Design review: a minibinder for the UPF0102 protein SAMN04487830_10365

The target is SAMN04487830_10365, a UPF0102 family protein from Eubacteriales. The sequence used here may represent a single domain of it.

Target sequence: MNSRKQGNDFEKLAANFLKTQGMTILKLNFYCKMGEVDIIAKDEEYLVFVEVKYRKSSAKGSGFEAVNFNKMRKISRVADYYMFSHHYSGDTNVRFDVVVIEEGHLKHLKNAFEYIPVC

Starting binder, a helical design of 82 residues: NEEEEELSPEERRRRRRKIRTLAQILGRASLMGKELSDDEVFEEFMKARGGVKISKEEFMKLLASAKSIGQEFIQAMREEEQ

The two are predicted to dock like this:
Amino acid sequence: MNSRKQGNDFEKLAANFLKTQGMTILKLNFYCKMGEVDIIAKDEEYLVFVEVKYRKSSAKGSGFEAVNFNKMRKISRVADYYMFSHHYSGDTNVRFDVVVIEEGHLKHLKNAFEYIPVC
Amino acid sequence: NEEEEELSPEERRRRRRKIRTLAQILGRASLMGKELSDDEVFEEFMKARGGVKISKEEFMKLLASAKSIGQEFIQAMREEEQ
Repeated sequence: MNSRKQGNDFEKLAANFLKTQGMTILKLNFYCKMGEVDIIAKDEEYLVFVEVKYRKSSAKGSGFEAVNFNKMRKISRVADYYMFSHHYSGDTNVRFDVVVIEEGHLKHLKNAFEYIPVC
Repeated sequence: NEEEEELSPEERRRRRRKIRTLAQILGRASLMGKELSDDEVFEEFMKARGGVKISKEEFMKLLASAKSIGQEFIQAMREEEQ
């Protein structure tokens, strides 16, 4: 598992973009034993967990929403841990977004995947 | 995922909130050194989620998911505090 700090410039770029969209950034590069999530933010009533993807080019059109099931599951567990340790109730509105950075453009995909309720 | 295809989006969200609530109940109990019976977990769940309707079969399925998730919480927290 590579350190997320080596990719921090893209996460900071994404976080600044999300701020311009009216979101509040709560955490960058949150890590725990279960995994990591690039950005934790708030968007109105939603607690939002954001995965940042960088694509150098769109040569194949593959991997645009390349958050595979295992990654979705890990991010869901990180979300569970974050909510537990920060005292968010189980009723909290939760959303999982993706920000894709491709050749100078940022695309924010709201609700890109759903919470995975299994280990 | 195939089982969730039978649920509406709203039903999936409600199910997931129930799982998160159960995982939190189990995690708090574990931090206190308590091992709750399934009936005790149900009682705590009903206090936290008053007015919810749930069959015993559905509760046991949600509880199984929550137990696995809760164990991960406690393991992660122990490793951070050593």

The site centers on a target helix bearing R77, D80, Y81, M83 and F84. Around it lie a loop with K33 and M34, the stretch from H87 to V94, and the C-terminal tail from E114 to C119. The binder meets this surface mainly with helices 2 and 4. No experimental measurements are used, so every structure and binding effect described here is a computational prediction.

Each candidate is built on the best design so far, called the baseline, and compared with it. All substitutions are in the binder.

Candidate 1 is R12N+I69D. Binder R12, in helix 2, forms a salt bridge with target E114, and binder I69, in helix 4, rests against target R77 and D80. What the pair does is reduce predicted binding, and the baseline stays. The variant has no reliable pose, so its contacts cannot be read. Asparagine cannot keep a salt bridge, and aspartate puts a negative charge where a hydrophobic side chain lay beside target D80. Either could be responsible.

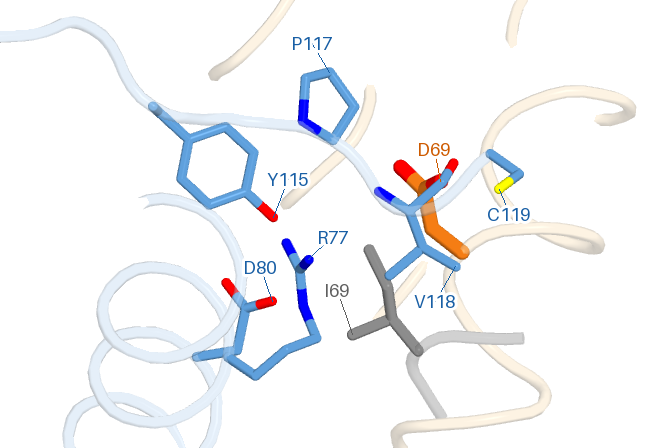
Binder I69D near target R77, D80, Y115, P117, V118 and C119, with the old side chain gray, the new one orange and target residues blue. Dashes in these pictures mark polar contacts in a single prediction; only those that persist from model to model count as bonds in the text.

Candidate 2 is N1E+R15K. Binder N1, at the start of the chain, has no stable contact with the target, and R15 in helix 2 only grazes target P117. Predicted binding after these substitutions is worse than that of the baseline, and neither is kept. The complex again cannot be modelled with confidence. Both positions are peripheral, and their contacts do not explain the loss.

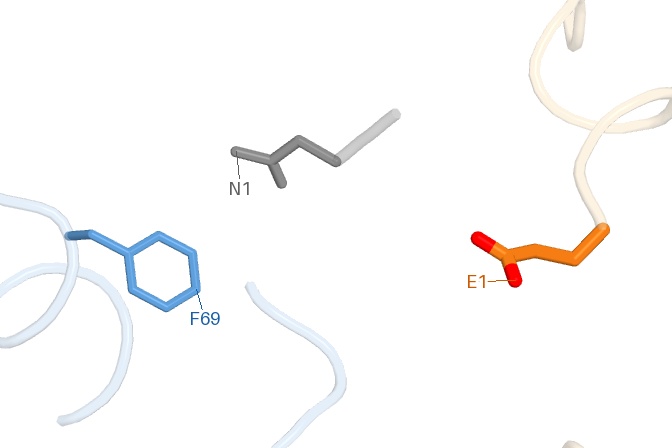
Binder N1E with target F69, the variant overlaid on the baseline pose.

Candidate 3 is R20Y. From helix 2, binder R20 lies against target M83, G90 and Y115 and hydrogen-bonds to the backbone of G90 and T92. The predicted direction for binding is downward, so arginine stays. No dependable pose emerges for the tyrosine variant. Arginine probably suits this spot because its flexible stem fits among the target side chains while its tip donates hydrogen bonds to backbone carbonyls. A rigid ring with a hydroxyl is unlikely to do both.

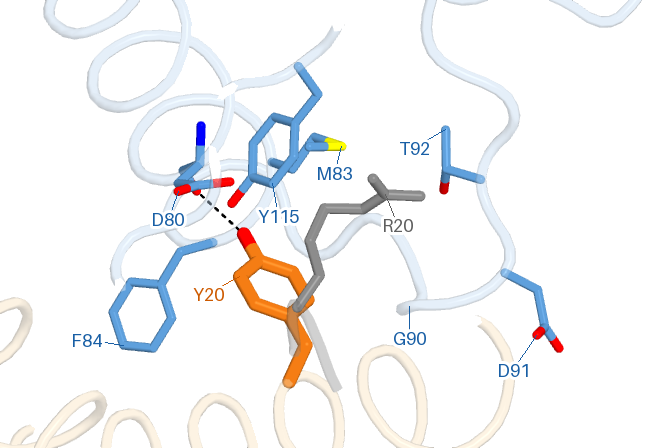
Binder R20Y among target D80, M83, F84, G90, D91, T92 and Y115.

Candidate 4 is M77Q. Binder M77, in helix 4, sits against the rings of target Y81 and F84. The substitution greatly boosts predicted binding and gives the new baseline. Binder Q77 hydrogen-bonds to target Y81, and the wider interface shifts. Binder R20 gains a salt bridge to target D80, R28 a hydrogen bond to the F84 backbone, and I69 a contact with V118, while binder R12 and R16 let go of target E114. A neutral amide of about methionine's length plausibly suits the polar edge of a tyrosine, though the gain may owe as much to the overall resettling.

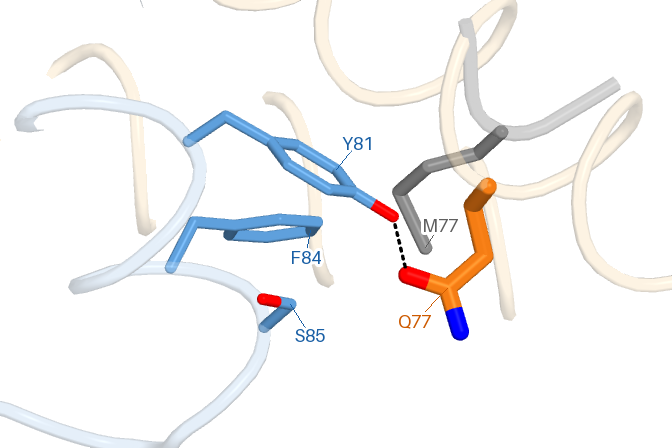
Binder M77Q beside target Y81, F84 and S85.

Candidate 5 is R16Q+R28P, both in helix 2. Binder R16 leans on target Y115. Binder R28 covers target F84 and hydrogen-bonds to its backbone and to H87. Predicted binding is far worse than that of the baseline, and the pair is dropped. The variant finds no trustworthy pose. Proline lacks the backbone NH that a helix needs and may distort helix 2 where it crosses target F84. Glutamine may also cover Y115 less well, and the two effects cannot be separated.

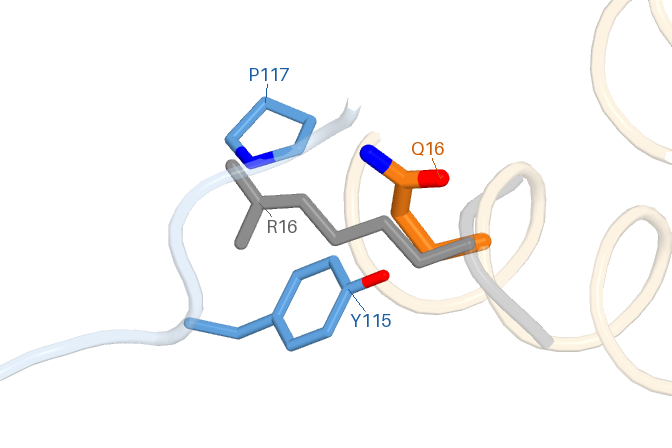
Binder R16Q with target Y115 and P117, the variant overlaid on the baseline pose.

Candidate 6 is E4M+A76V. Binder E4, in helix 1, touches target P117, and A76 in helix 4 nestles against target M34 and Y81. Predicted binding moves sharply downward, leaving the baseline unchanged. Binder M4 makes no lasting contact, while V76 keeps the same partners as alanine. Nearby, binder E72 gains contact with target M34 and Q75 loses target K33. Valine branches close to the backbone and may be too wide for this spot, although the lost P117 contact could also contribute.

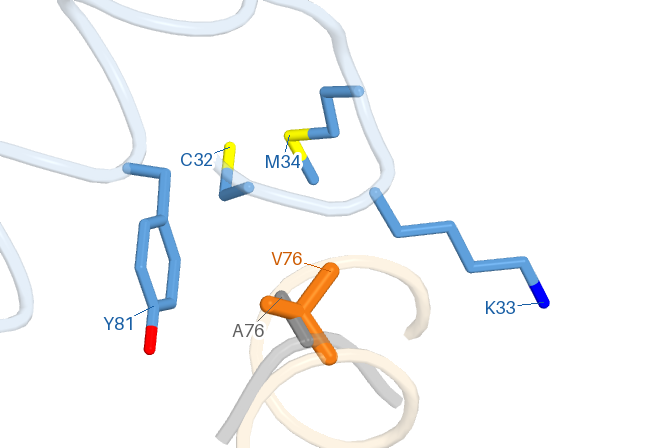
Binder A76V next to target C32, K33, M34 and Y81.

Candidate 7 is G27A. Binder G27, in helix 2, makes only marginal contact with target F84. The substitution raises predicted binding and joins the baseline. The added methyl group settles against the F84 ring, probably filling a small gap, and alanine also favors a helix more than glycine does. The hydrogen bond from binder Q77 to target Y81 disappears despite the improvement, which suggests that this bond is not the whole benefit of glutamine.

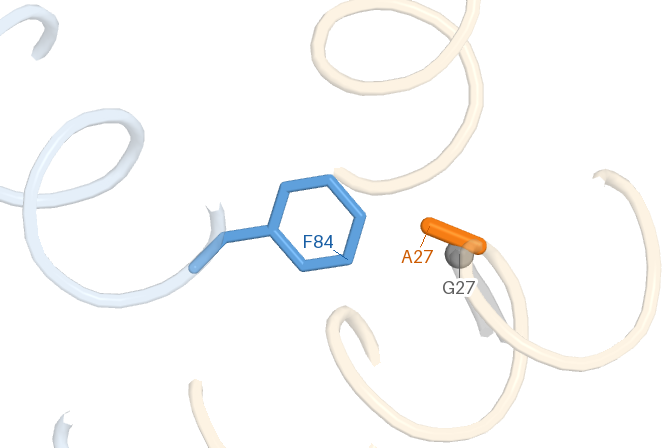
Binder G27A beside target F84.

Candidate 8 is R49H+A76I. Binder R49, in helix 3, forms a salt bridge with target D91, and A76 still lies against target M34 and Y81. Predicted binding is worse than that of the baseline, so both are discarded. Binder H49, shorter and mostly uncharged, scarcely reaches D91. Binder I76 retains both partners, but Q75 loses target K33 and E80 loses target Y81, while E72 gains M34 and Q77 regains its hydrogen bond to Y81. The changes at binder E72 and Q75 match those seen with valine, hinting that a branched residue at 76 displaces helix 4. The missing salt bridge could equally account for the loss.

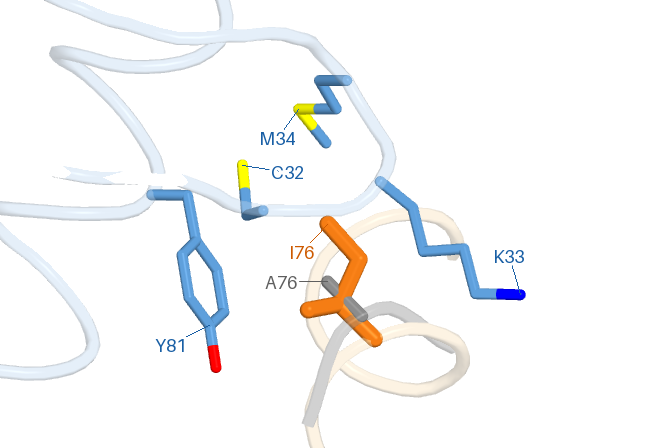
Binder A76I next to target C32, K33, M34 and Y81.

Candidate 9 is Q77R+E80P, both in helix 4. Binder Q77 lightly touches target Y81 and F84, and binder E80 lies against Y81 and hydrogen-bonds to it. The predicted direction is steeply downward, and the baseline holds. Binder R77 only skims target Y81, F84 and S85, and P80 only brushes target Y31. A contact between binder E4 and target P117 reappears. Proline removes the interaction with Y81 and may fray the helix end, while arginine adds length and charge without a firm partner. Neither can be blamed alone.

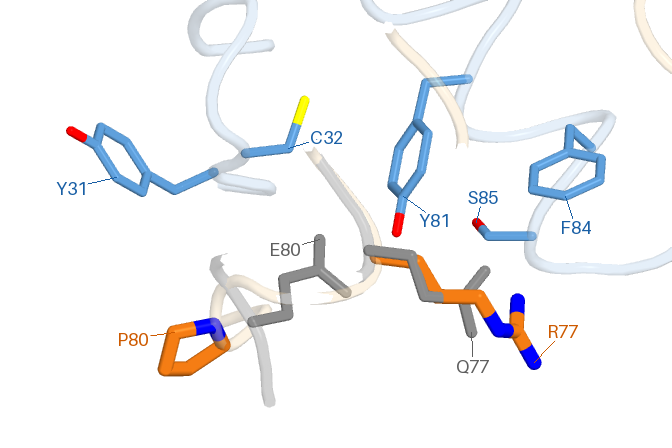
Binder Q77R+E80P near target Y31, C32, Y81, F84 and S85.

Candidate 10 is R16K. Binder R16 rests on target Y115. What this substitution does is lower predicted binding, and it is not kept. Binder K16 has no consistent target contact. Elsewhere, binder R28 loses its hydrogen bond to the target F84 backbone and I69 loses V118, while E72 gains a salt bridge to target R77. Since the charge is preserved, shape is the likelier explanation: arginine's flat tip can lie against a tyrosine ring in a way that lysine's cannot.

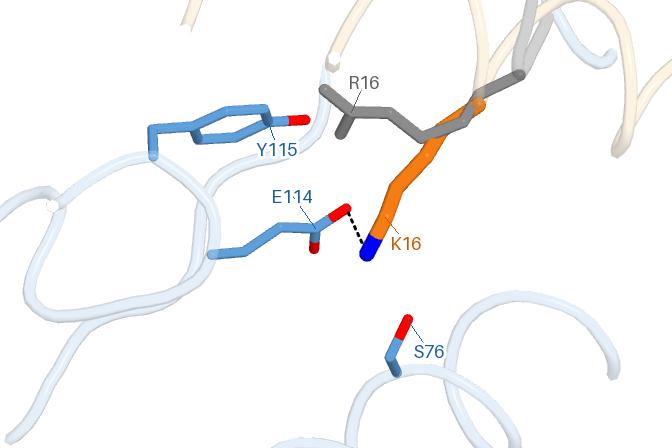
Binder R16K with target S76, E114 and Y115.

Candidate 11 is R17K+S65R. Binder R17, in helix 2, contacts target G90 and D91 and hydrogen-bonds to N93. Binder S65, in helix 4, has no regular partner. Predicted binding is better than that of the baseline, and both substitutions carry forward. Binder K17 gives up G90 but keeps D91 and N93, now forming a salt bridge with D91. Binder R65 hydrogen-bonds to the backbone of target V118, and A76 picks up target K33. Better charge pairing and a longer reach toward the tail are both plausible causes.

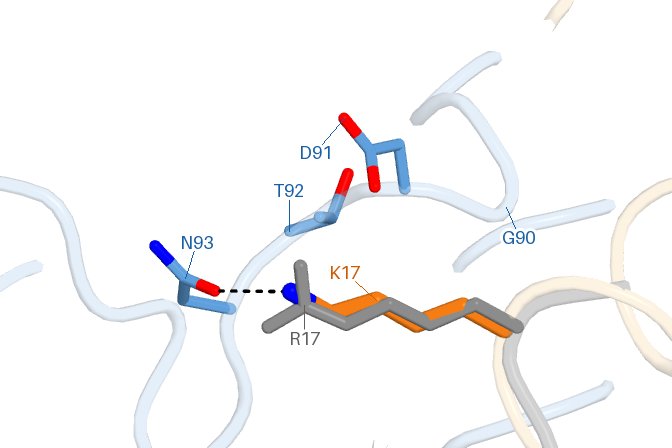
Binder R17K beside target G90, D91, T92 and N93.

Candidate 12 is R16H+F73L. Binder R16 lies on target Y115, and F73 in helix 4 fits against target D80, Y81 and F84. Predicted binding moves upward, making this the baseline. Binder H16 contacts both Y115 and P117, and L73 keeps the partners of phenylalanine. Binder R12 recovers its salt bridge to target E114. Binder R20 loses its salt bridge to target D80 but gains V94 and a hydrogen bond to the T92 backbone, and binder R65 and I69 lose their links to target V118. Histidine fits the idea that position 16 needs a flat group, and the smaller leucine may let helix 4 sit more comfortably. The credit belongs to the pair.

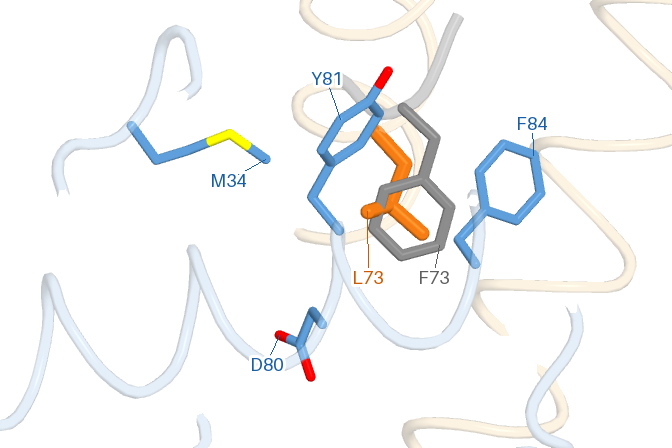
Binder F73L with target M34, D80, Y81 and F84.

Candidate 13 is E80R. Binder E80, near the end of helix 4, lies alongside target Y81. The substitution leaves predicted binding about as it was, so glutamate stays. Binder R80 makes the same contact. Tolerance of a charge reversal suggests that the contact comes from the hydrocarbon stem the two residues share.

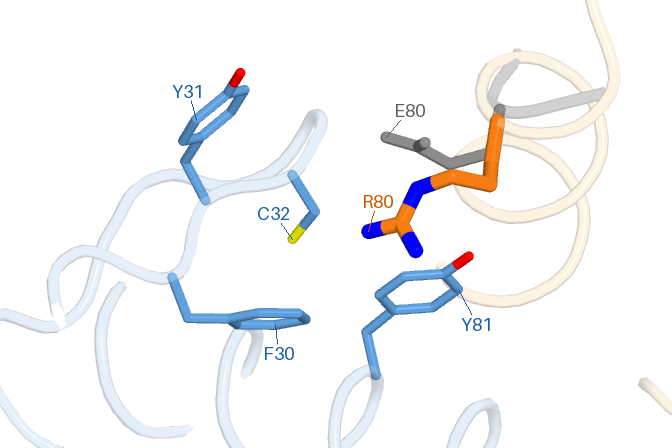
Binder E80R near target F30, Y31, C32 and Y81.

Candidate 14 is R28W. Binder R28, in helix 2, now simply lies against target F84. Predicted binding is on par with that of the baseline, which is retained. Tryptophan covers the same residue and finds no new partner. The position appears to accept quite different large side chains, with no evident reward for an aromatic one.

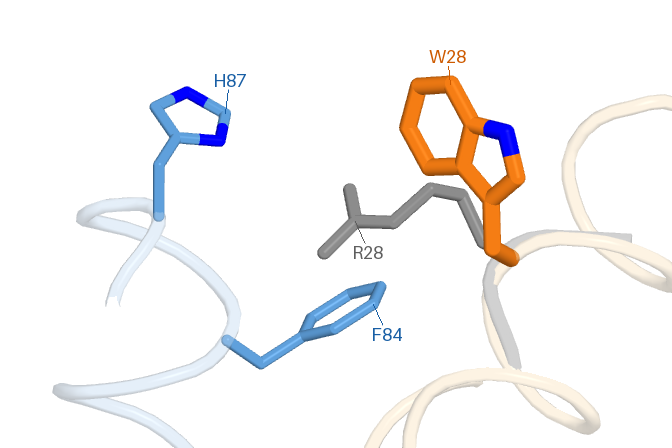
Binder R28W beside target F84 and H87.

Candidate 15 is N1L+R65M. Binder N1 has no stable partner, while R65 in this baseline hydrogen-bonds to the backbone of target P117 and touches V118. Predicted binding shows no clear move in either direction, and the pair is not adopted. Binder L1 and M65 both lie against P117. These hydrophobic contacts may offset the lost hydrogen bond, or this edge of the site may contribute little.

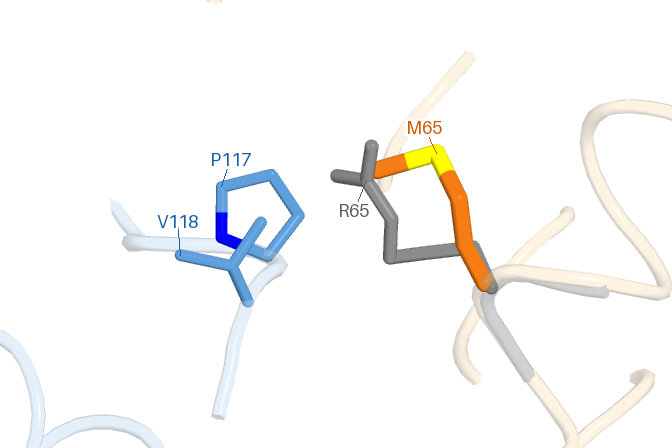
Binder R65M with target P117 and V118.

Candidate 16 is L73K. Binder L73 sits against target D80, Y81 and F84. The substitution cuts predicted binding sharply, so leucine stays. No convincing pose is found. Although target D80 offers a possible salt bridge, lysine would probably have to bury its charge beside aromatic rings, in a place that both phenylalanine and leucine fill with hydrocarbon.

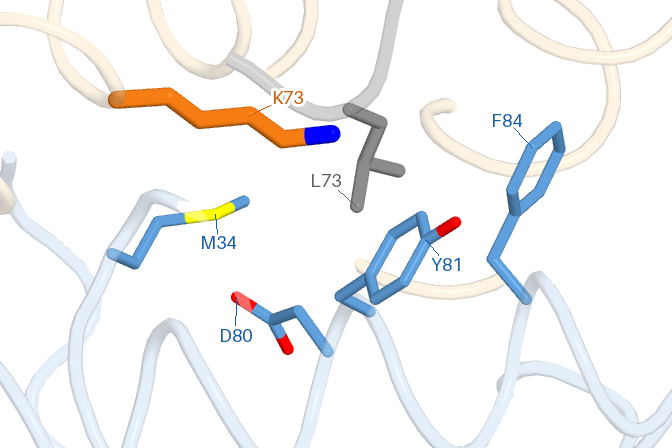
Binder L73K with target M34, D80, Y81 and F84, the variant overlaid on the baseline pose.

The best design overall is candidate 12, which differs from the start by R16H+R17K+G27A+S65R+F73L+M77Q. Its predicted binding is far better than that of the starting binder, and its interface is modelled with confidence.

Final sequence: NEEEEELSPEERRRRHKKIRTLAQILARASLMGKELSDDEVFEEFMKARGGVKISKEEFMKLLARAKSIGQELIQAQREEEQ

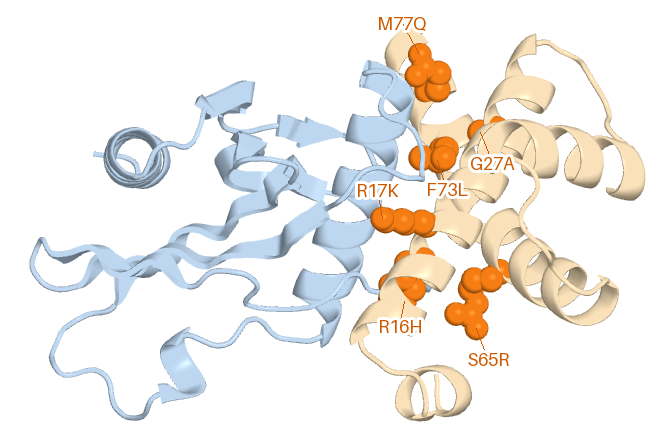
The whole final complex, with the target pale blue, the binder pale orange and the side chains that differ from the start as orange spheres.

On this target, the predictions favor close, uncharged packing around Y81 and F84. In the binder, that means a hydrophobic residue at 73, alanine at 27 and the neutral amide of glutamine at 77, which brings the largest predicted gain. Alanine at 76 and isoleucine at 69 also look worth keeping, though each is only ever replaced alongside another substitution.

Along binder helix 2, the predictions favor arginine at 20 to engage the backbone of target G90 and T92, and a flat side chain, histidine or arginine, at 16 against target Y115. Binder K17 and R49 supply positive charge near target D91. Binder Q24 also bonds to the backbone of that target loop, and L31 helps cover target F84, but neither is tested. Binder positions 28 and 80, and probably 65, accept other long side chains with little predicted change.

The predictions argue most directly against lysine at binder 73 or 16 and tyrosine at 20. On the weaker evidence of paired substitutions, they also disfavor branched residues at 76, aspartate at 69, arginine at 77, histidine at 49 and proline in either contact helix.